Mutational analysis of a minibinder against an S9 family peptidase

Target, an S9 family peptidase from the Terrabacteria group (possibly one domain of it): MILHVHGGPTGAWSPGGTLDAIALCAAGYRVLMPNIRGSATFGGPWVRGLSASWGKADAEDAMAAVDGLVARGLADPQRLGVMGLSYGGFLTQWLIGVTDRFAAAVAENGVANQASAWANSYFGVHYNRRAGLGDPLSDEGMQALWHSSPLRNASRIHTPLLMLQAEEDRVCPASDNEQLFTALKVLGREVELILYPDEHHEMKSSGRPDRRIDRMERTLAWFDRYLRRGWATRSATSC

Starting design, a 78-residue minibinder: VEEVFSLTKGGATLYAFRNDSTGNYFFVTVISDKNGDELFAFLLTLDDSAGLTEEELRELAEEAIEAMLDLAEEFEEN

Modelled complex:
Amino acid sequence: MILHVHGGPTGAWSPGGTLDAIALCAAGYRVLMPNIRGSATFGGPWVRGLSASWGKADAEDAMAAVDGLVARGLADPQRLGVMGLSYGGFLTQWLIGVTDRFAAAVAENGVANQASAWANSYFGVHYNRRAGLGDPLSDEGMQALWHSSPLRNASRIHTPLLMLQAEEDRVCPASDNEQLFTALKVLGREVELILYPDEHHEMKSSGRPDRRIDRMERTLAWFDRYLRRGWATRSATSC
Amino acid sequence: VEEVFSLTKGGATLYAFRNDSTGNYFFVTVISDKNGDELFAFLLTLDDSAGLTEEELRELAEEAIEAMLDLAEEFEEN
Repeated sequence: MILHVHGGPTGAWSPGGTLDAIALCAAGYRVLMPNIRGSATFGGPWVRGLSASWGKADAEDAMAAVDGLVARGLADPQRLGVMGLSYGGFLTQWLIGVTDRFAAAVAENGVANQASAWANSYFGVHYNRRAGLGDPLSDEGMQALWHSSPLRNASRIHTPLLMLQAEEDRVCPASDNEQLFTALKVLGREVELILYPDEHHEMKSSGRPDRRIDRMERTLAWFDRYLRRGWATRSATSC
Repeated sequence: VEEVFSLTKGGATLYAFRNDSTGNYFFVTVISDKNGDELFAFLLTLDDSAGLTEEELRELAEEAIEAMLDLAEEFEEN
């Protein structure tokens, strides 16, 4: 089963996100999609989308749902994957740093260092202010940003990680995710970084057709490599 | 994590769980295809829901499963 975290964190599912879920299902994976907000048909005061807490609450919610599905026999606890783009790329990189329960991860145009994202993202100051992540111009605020950064937990990451990055991404800059890639390489971890030249944050949905195909093919190949080992009971016709 | 109830409508089964750490509820709606194969699961988290009665929670679950069925139709139409 693959946990597929949408971007945002306030976002609805994009057309590109929907196509990824369909492609994963067609390859025989079950897909868990967290917290949908702003649906025209459902969205009362009780329903929480992704909390924009940048870690704790969204991670806890995702893992509680995984536990529920495992308890029902709907997910194999030894064949869990996680993936996402933007905020989902952040949460993917965060989750594999706080738990070893995933056998593979794919992060796309994510966030690894909240302090560098503050300065280097088009929206860094805005997202920081809205989420209350901390003021990097103070020692206390800088420490708060560090404690909410996936990079801080790099030494605890053992999950094989594929990183897909649009090189011209100004929302989640390549330089931010290169920090996590470097840390994981120094640690001797299973990590790959794929840079897509002349592509931007929206590559998944509006990029070149060959790049959109390549990213999905690499995603499927990564999950096939680490989730299909010892595969005995899964139907090839399952979504 | 504790299952409180489940309900079925069309090709969907909604599980209502309680998060033991927060006391809040969440729904996992599992969608099946025409062959009964499970395709998607949608997580809906209910903020500040620990005080809801089971009757109130079931009312929300009926609304949620309808919304998730509608969303799942968009995925099948690709």

In the starting complex, the binder's fourth strand pairs through backbone hydrogen bonds with target V31, M33 and N35. On one side of this pairing, the binder's sheet covers a target helix bearing D61, A64, A65, G68, L69 and R72. On the other, the binder's helix meets target T18, M33, F42 and W46. All structures and binding outcomes here are computational predictions, not measurements.

(1) If E38D is made, the binder is predicted to bind about as well as the starting design. This loop residue forms a salt bridge with target R30, and the shorter aspartate keeps it while resting against the arginine. Either acid appears to serve, although binder T45 loses a hydrogen bond to target N35. The starting design is retained.

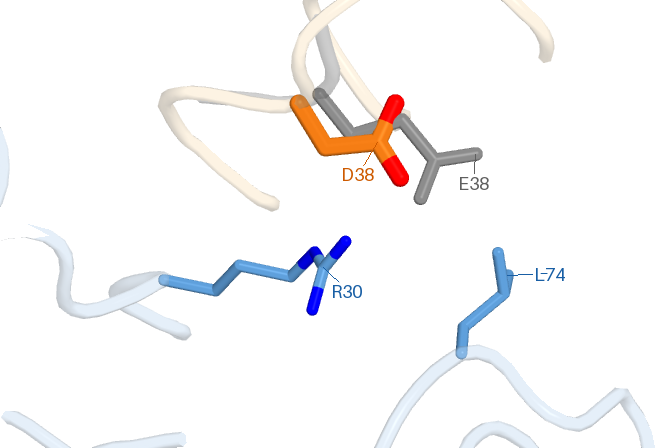
E38D beside target R30 and L74, with the old side chain gray, the new one orange and target residues blue. Throughout, dashed lines are the polar contacts of just the one model drawn; a bond that most other predictions lack is treated as absent in the text.

(2) S21K/F75M, when placed in the starting design, favorably shifts predicted binding. In the binder's helix, M75 covers target T18 and M33 as the phenylalanine did, and binder M68 gains contact with target F42. In a loop, K21 grazes target E60, where serine had no steady partner. A flexible hydrophobic side chain and a complementary charge may each help, but their effects cannot be separated. Both are carried forward.

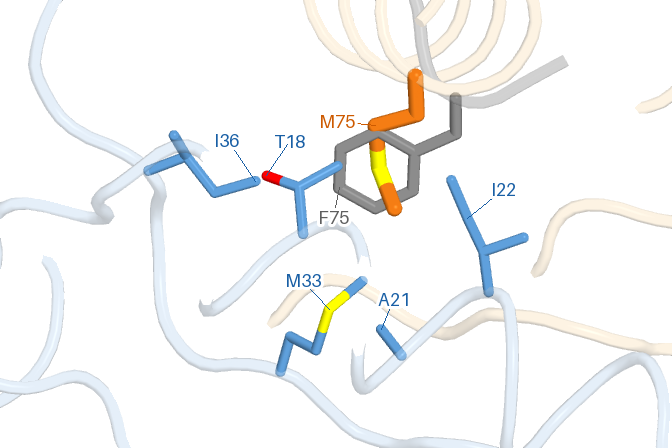
F75M among target T18, A21, I22, M33 and I36.

(3) In terms of predicted binding, F42H/D47E/L71M makes the binder inferior to the best design so far. Beforehand, binder F42 lies on target M33 and I36, D47 bonds to the backbone of target W46 and pairs with R48, and L71 brushes target I36. The variant cannot be placed reliably and is dropped. Histidine may be too polar for its hydrophobic patch, though the other mutations could contribute.

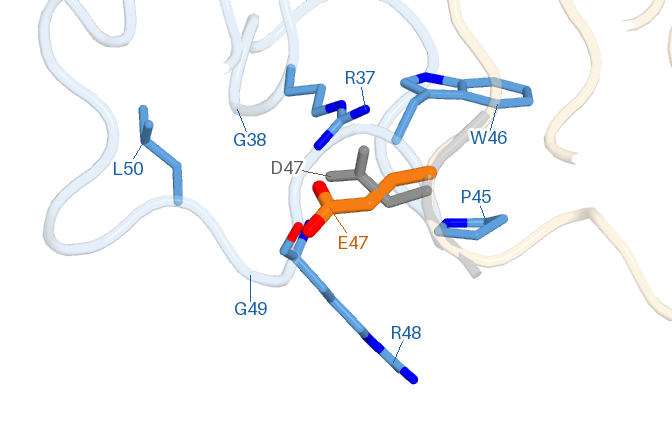
D47E near target R37, W46 and R48.

(4) With Y15F/A41I, the binder's modelled hold on the target loosens greatly. Binder Y15 had rested on target R72 and L74, and A41 on target L32 within the paired strand. The mutations remove a hydroxyl and add hydrophobic bulk, but no dependable pose emerges, and the old contacts do not explain so large a loss. The variant is set aside.

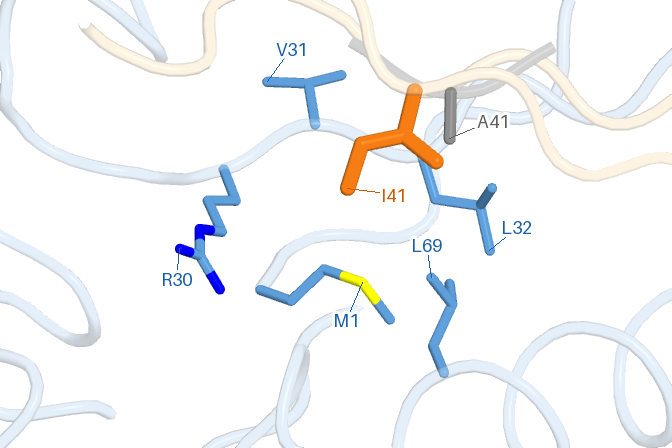
A41I near target R30, V31, L32 and L69.

(5) If F26L/A41I/A67E is made, the binder is expected to bind better. I41 preserves the backbone bonds to target V31 and M33 and reaches beyond L32 to R30 and L69, plausibly filling space that alanine leaves open. L26 keeps target A64 and trades A65 for D61, to which binder N19 and T22 now hydrogen-bond. E67 gives up a contact with target F42, and binder L44 and D47 also shed contacts. All three mutations are kept. None earns sole credit, but I41 can evidently be accommodated in this combination.

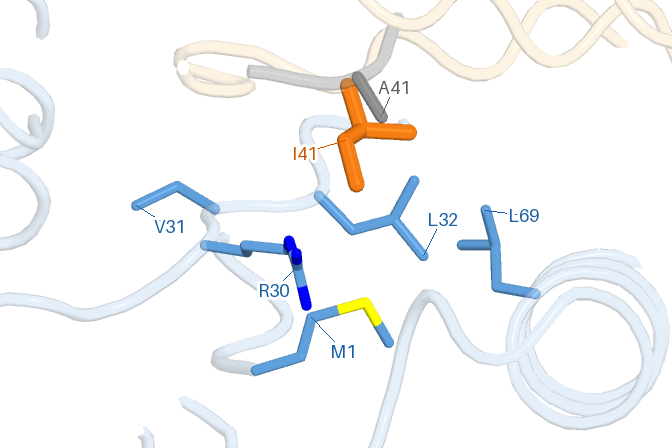
A41I with target M1, R30, V31, L32 and L69.

(6) F42I/A64L/L71M, when placed in the best design so far, shifts predicted binding sharply for the worse. Binder F42, A64 and L71 had touched target M33, W46 and, faintly, I36, respectively. No reliable complex results, and the variant is discarded. As in variant 3, the ring at 42 is lost together with L71M, so either could be responsible, as could the added bulk at 64.

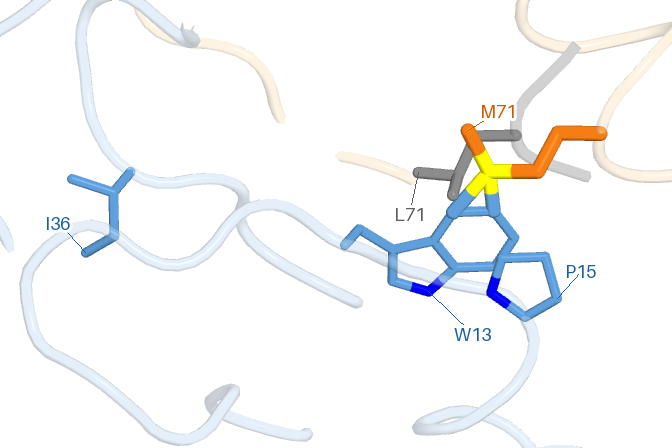
L71M near target W13, P15 and I36.

(7) In terms of computed binding, Y15E leaves the binder far inferior to the best design so far. The tyrosine had lain against target R72 and L74, whereas the variant has no well-defined pose. Glutamate might seem a natural partner for arginine, but this single mutation suggests that the site needs a broad surface against the leucine and the arginine's aliphatic stem. It is not kept.

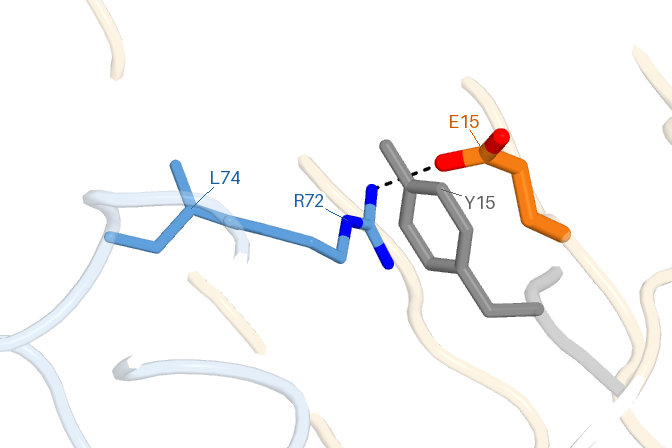
Y15E beside target R72 and L74.

(8) With V1H/N19Y/F40L, the predicted hold weakens greatly. Previously, binder V1 touched target A64 and D67, N19 hydrogen-bonded to target D61, and F40 covered target I22, C25 and M33. Larger residues at 1 and 19 may crowd the target helix, but without a trustworthy pose this is conjecture. The variant is dropped.

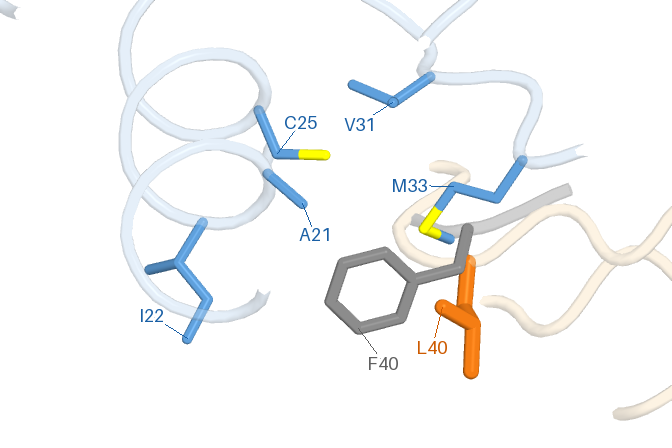
F40L near target I22, C25 and M33, with the variant laid onto the earlier design's pose.

(9) If E38I/I41V/L43I is made, the binder is predicted to bind far worse. E38I removes the charge that paired with target R30. Binder I41 and L43 had supplied backbone pairing while fitting against target L32 and L69, and P34, A62 and A65, respectively. Shortening one and moving the other's branch point may spoil that fit, although the new arrangement is unresolved. None of the three is kept.

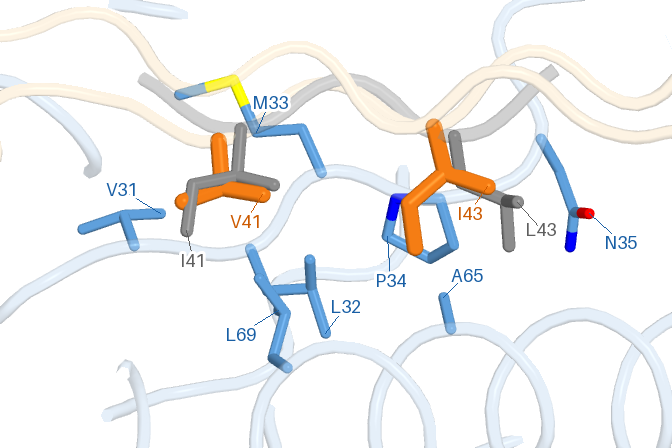
L43I and I41V along target V31 to N35, with A65 and L69.

(10) F40N/L44I/A64V, introduced into the best design so far, gives a large unfavorable shift in modelled binding. Binder F40 had covered target I22, C25 and M33, while L44 met target I36 and W46, and binder A64 also met W46. Polar asparagine on the hydrophobic patch is a plausible cause, but the mutations are confounded and the pose is uncertain. The variant is discarded.

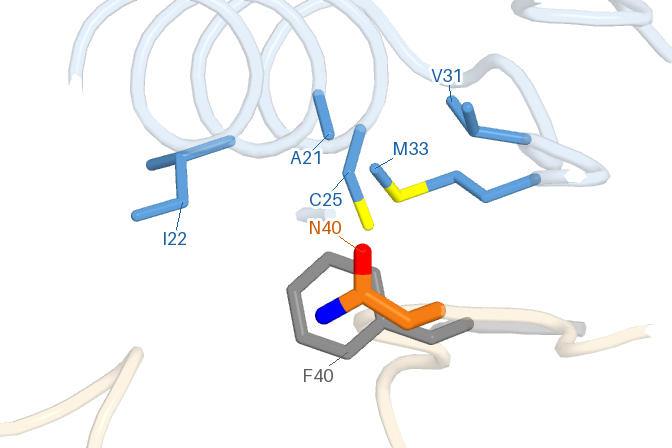
F40N among target A21, I22, C25, V31 and M33.

(11) In terms of predicted binding, L44N makes the binder superior to the best design so far. Leucine had leaned on target I36 and W46, whereas asparagine only skims N35, V47 and R48. Binder L39 also loses contact with target C25. The gain belongs to this one mutation, yet the contacts do not readily explain it. A small amide may suit the nearby loop backbone better. L44N is carried forward.

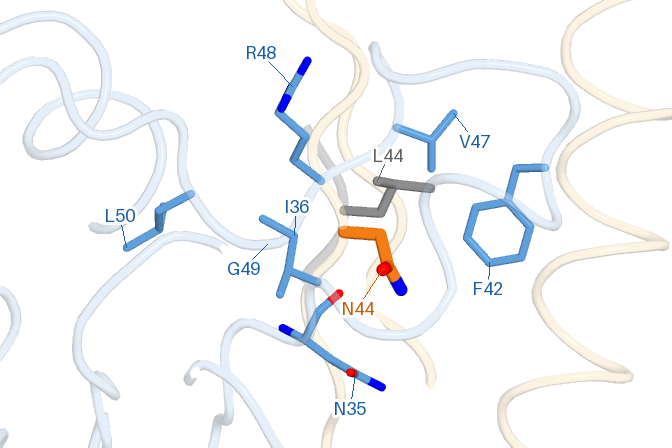
L44N near target N35, I36, V47 and R48.

(12) With E3Y/Y15Q/A64I, the computed hold loosens. Binder E3 loses its salt bridge to target R72, position 15 leaves target R72 and L74, and position 64 leaves target F42. The binder adopts a different pose in which none of the new residues has a steady partner. Changing both residues that engage R72 may unseat this edge of the sheet. The variant is not kept.

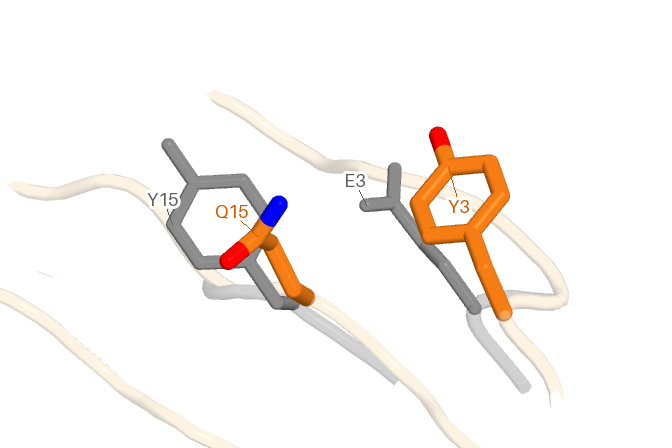
Y15Q and E3Y, with the old binder laid onto the new pose and no target residue close enough to draw.

(13) If A64V is made, the binder is expected to bind about equally well. Alanine in the binder's helix had contacted target F42, and valine just reaches target V47. Binder D47 also no longer sits near the like charge of target D61. Slightly more bulk seems tolerated here without clear benefit, and alanine stays.

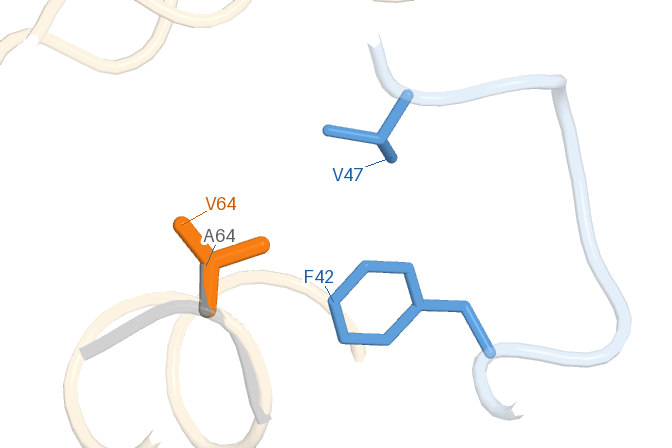
A64V near target F42 and V47.

(14) I41F/T45W/D47Y, when placed in the best design so far, shifts predicted binding very unfavorably. F41 keeps the strand pairing and adds target M1, R30 and L74, while W45 reaches target P34, L50 and L91. However, binder positions 45 and 47 lose their hydrogen bonds to target W46, R48 and G49, and Y47 cannot retain the salt bridge to R48. Wider aromatic contact apparently fails to offset lost polar bonds or possible crowding. The variant is dropped.

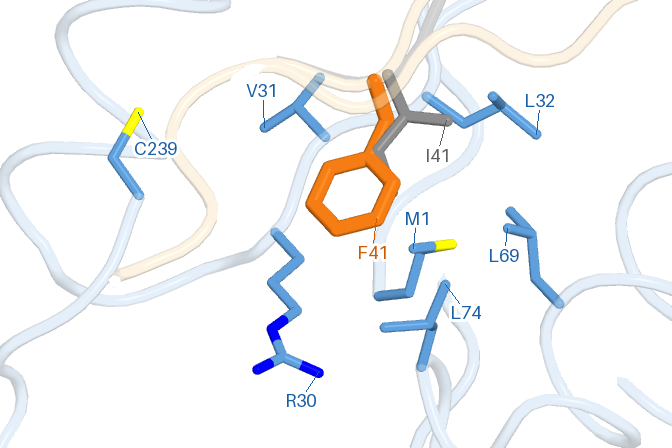
I41F among target M1, R30, L32, L69 and L74.

(15) In terms of modelled binding, F17Y/D47E makes the binder inferior to the best design so far. The pose changes: position 17 leaves target G68 to hydrogen-bond with W13, and position 47 leaves target W46 and R48 to graze G28. A ring lying against a helical glycine may have little room for a hydroxyl, although D47E, also present in variant 3, could be responsible. Neither is kept.

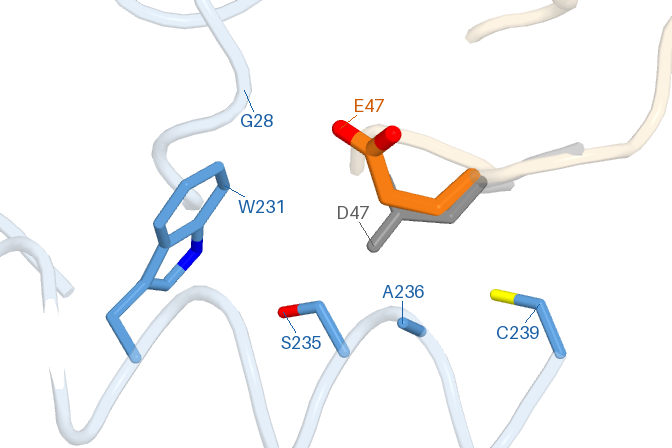
D47E near target G28, W231 and S235, with the old binder laid onto the new pose.

(16) With N19A/I41V/F42Y, the predicted hold slackens markedly. The binder sits differently, with A19 lacking the hydrogen bond to target D61 and V41 pairing with target M33 but no longer V31. Y42 moves from target M33 to hydrogen-bond with R30 and the backbone of L74. These new bonds seem a poor substitute for the earlier strand pairing, and the variant is discarded.

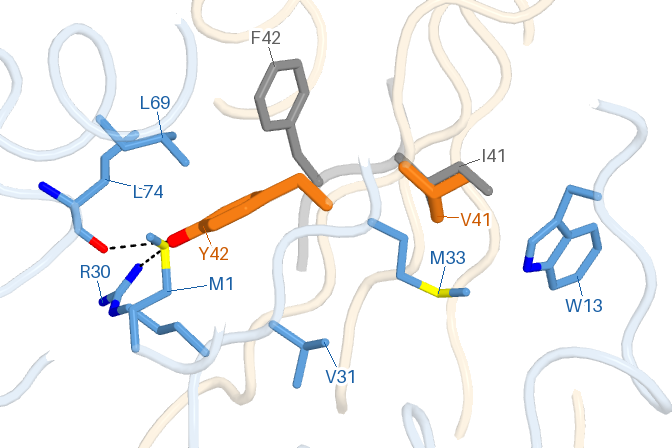
I41V and F42Y near target W13, R30, M33 and L74, with the old binder laid onto the new pose.

(17) If Y15F/F40M/L52Y is made, the binder is predicted to bind better. F15 still rests on target R72 and L74, suggesting that the ring matters more than the hydroxyl. M40 keeps target M33 but releases I22 and C25, and Y52 loses the leucine's contact with target W46. Elsewhere, binder T22 and N24 settle against target D61, and L39 against target R30, so the gain may reflect overall seating. All three are carried forward. F15 and I41 now coexist, which implies that their poor result in variant 4 depends on the surrounding sequence.

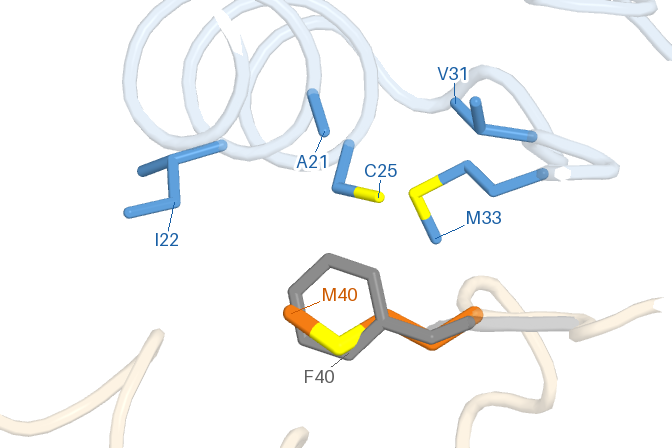
F40M among target A21, I22, C25, V31 and M33.

(18) V1P/L39P/L60I, when placed in the best design so far, leaves computed binding about where it was. P1 adds target G68 to A64 and D67. P39, which has no amide hydrogen, stays on target R30 but loses C25 and the backbone bond to V31, while binder D37 and E38 gain contacts nearby. Position 60 remains marginal to the interface. Gains and losses may cancel, and the mutations are not adopted.

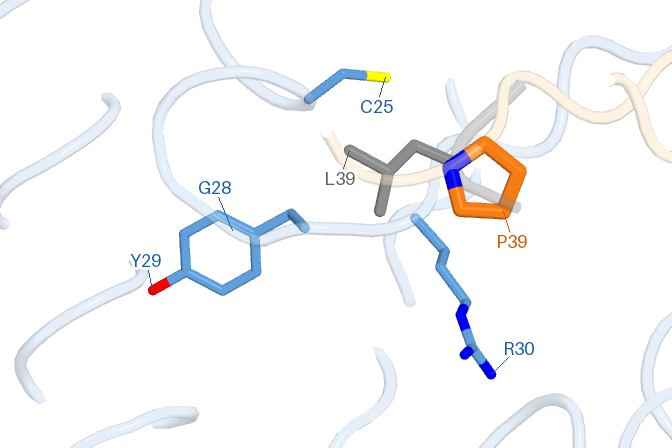
L39P near target C25, G28, Y29 and R30.

The best design overall is variant 17, which carries Y15F/S21K/F26L/F40M/A41I/L44N/L52Y/A67E/F75M. It is predicted to bind far better than the starting design, and its interface is modelled with confidence.

Final sequence: VEEVFSLTKGGATLFAFRNDKTGNYLFVTVISDKNGDELMIFLNTLDDSAGYTEEELRELAEEAIEEMLDLAEEMEEN

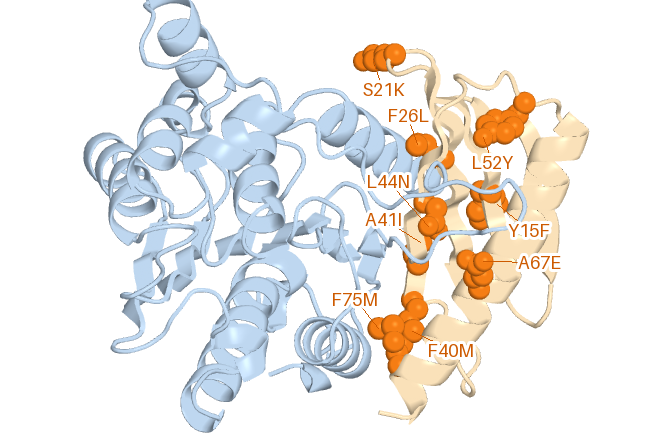
The final complex, with the target pale blue, the binder pale orange and side chains that differ from the start as orange spheres.

The predictions favor a binder whose residues 39 to 43 pair with the backbone of target V31, M33 and N35 and present hydrophobic side chains on both faces. On one face, binder I41 meets target L32 and L69, and L43 meets target P34 and A65. On the other, binder M40 and F42, joined by M75, gather around target M33. At binder position 44, asparagine is preferred to leucine.

Along the target helix, the favored binder has aromatic rings at 15, against target R72 and L74, and at 17, against target G68, with aliphatic residues at 26 and 28. Polar partners border this patch: binder E3 pairs with target R72, K21 with target E60, and N19, T22 and N24 hydrogen-bond to target D61.

The clearest thing to avoid is an acid in place of the ring at binder position 15. On the weaker evidence of combined mutations, the predictions also disfavor asparagine at 40, replacement of F42, valine at 41, glutamate at 47, and large aromatics together at 41, 45 and 47. Added contact does not by itself improve predicted binding, and a mutation that fares poorly in one combination can be part of a better design in another.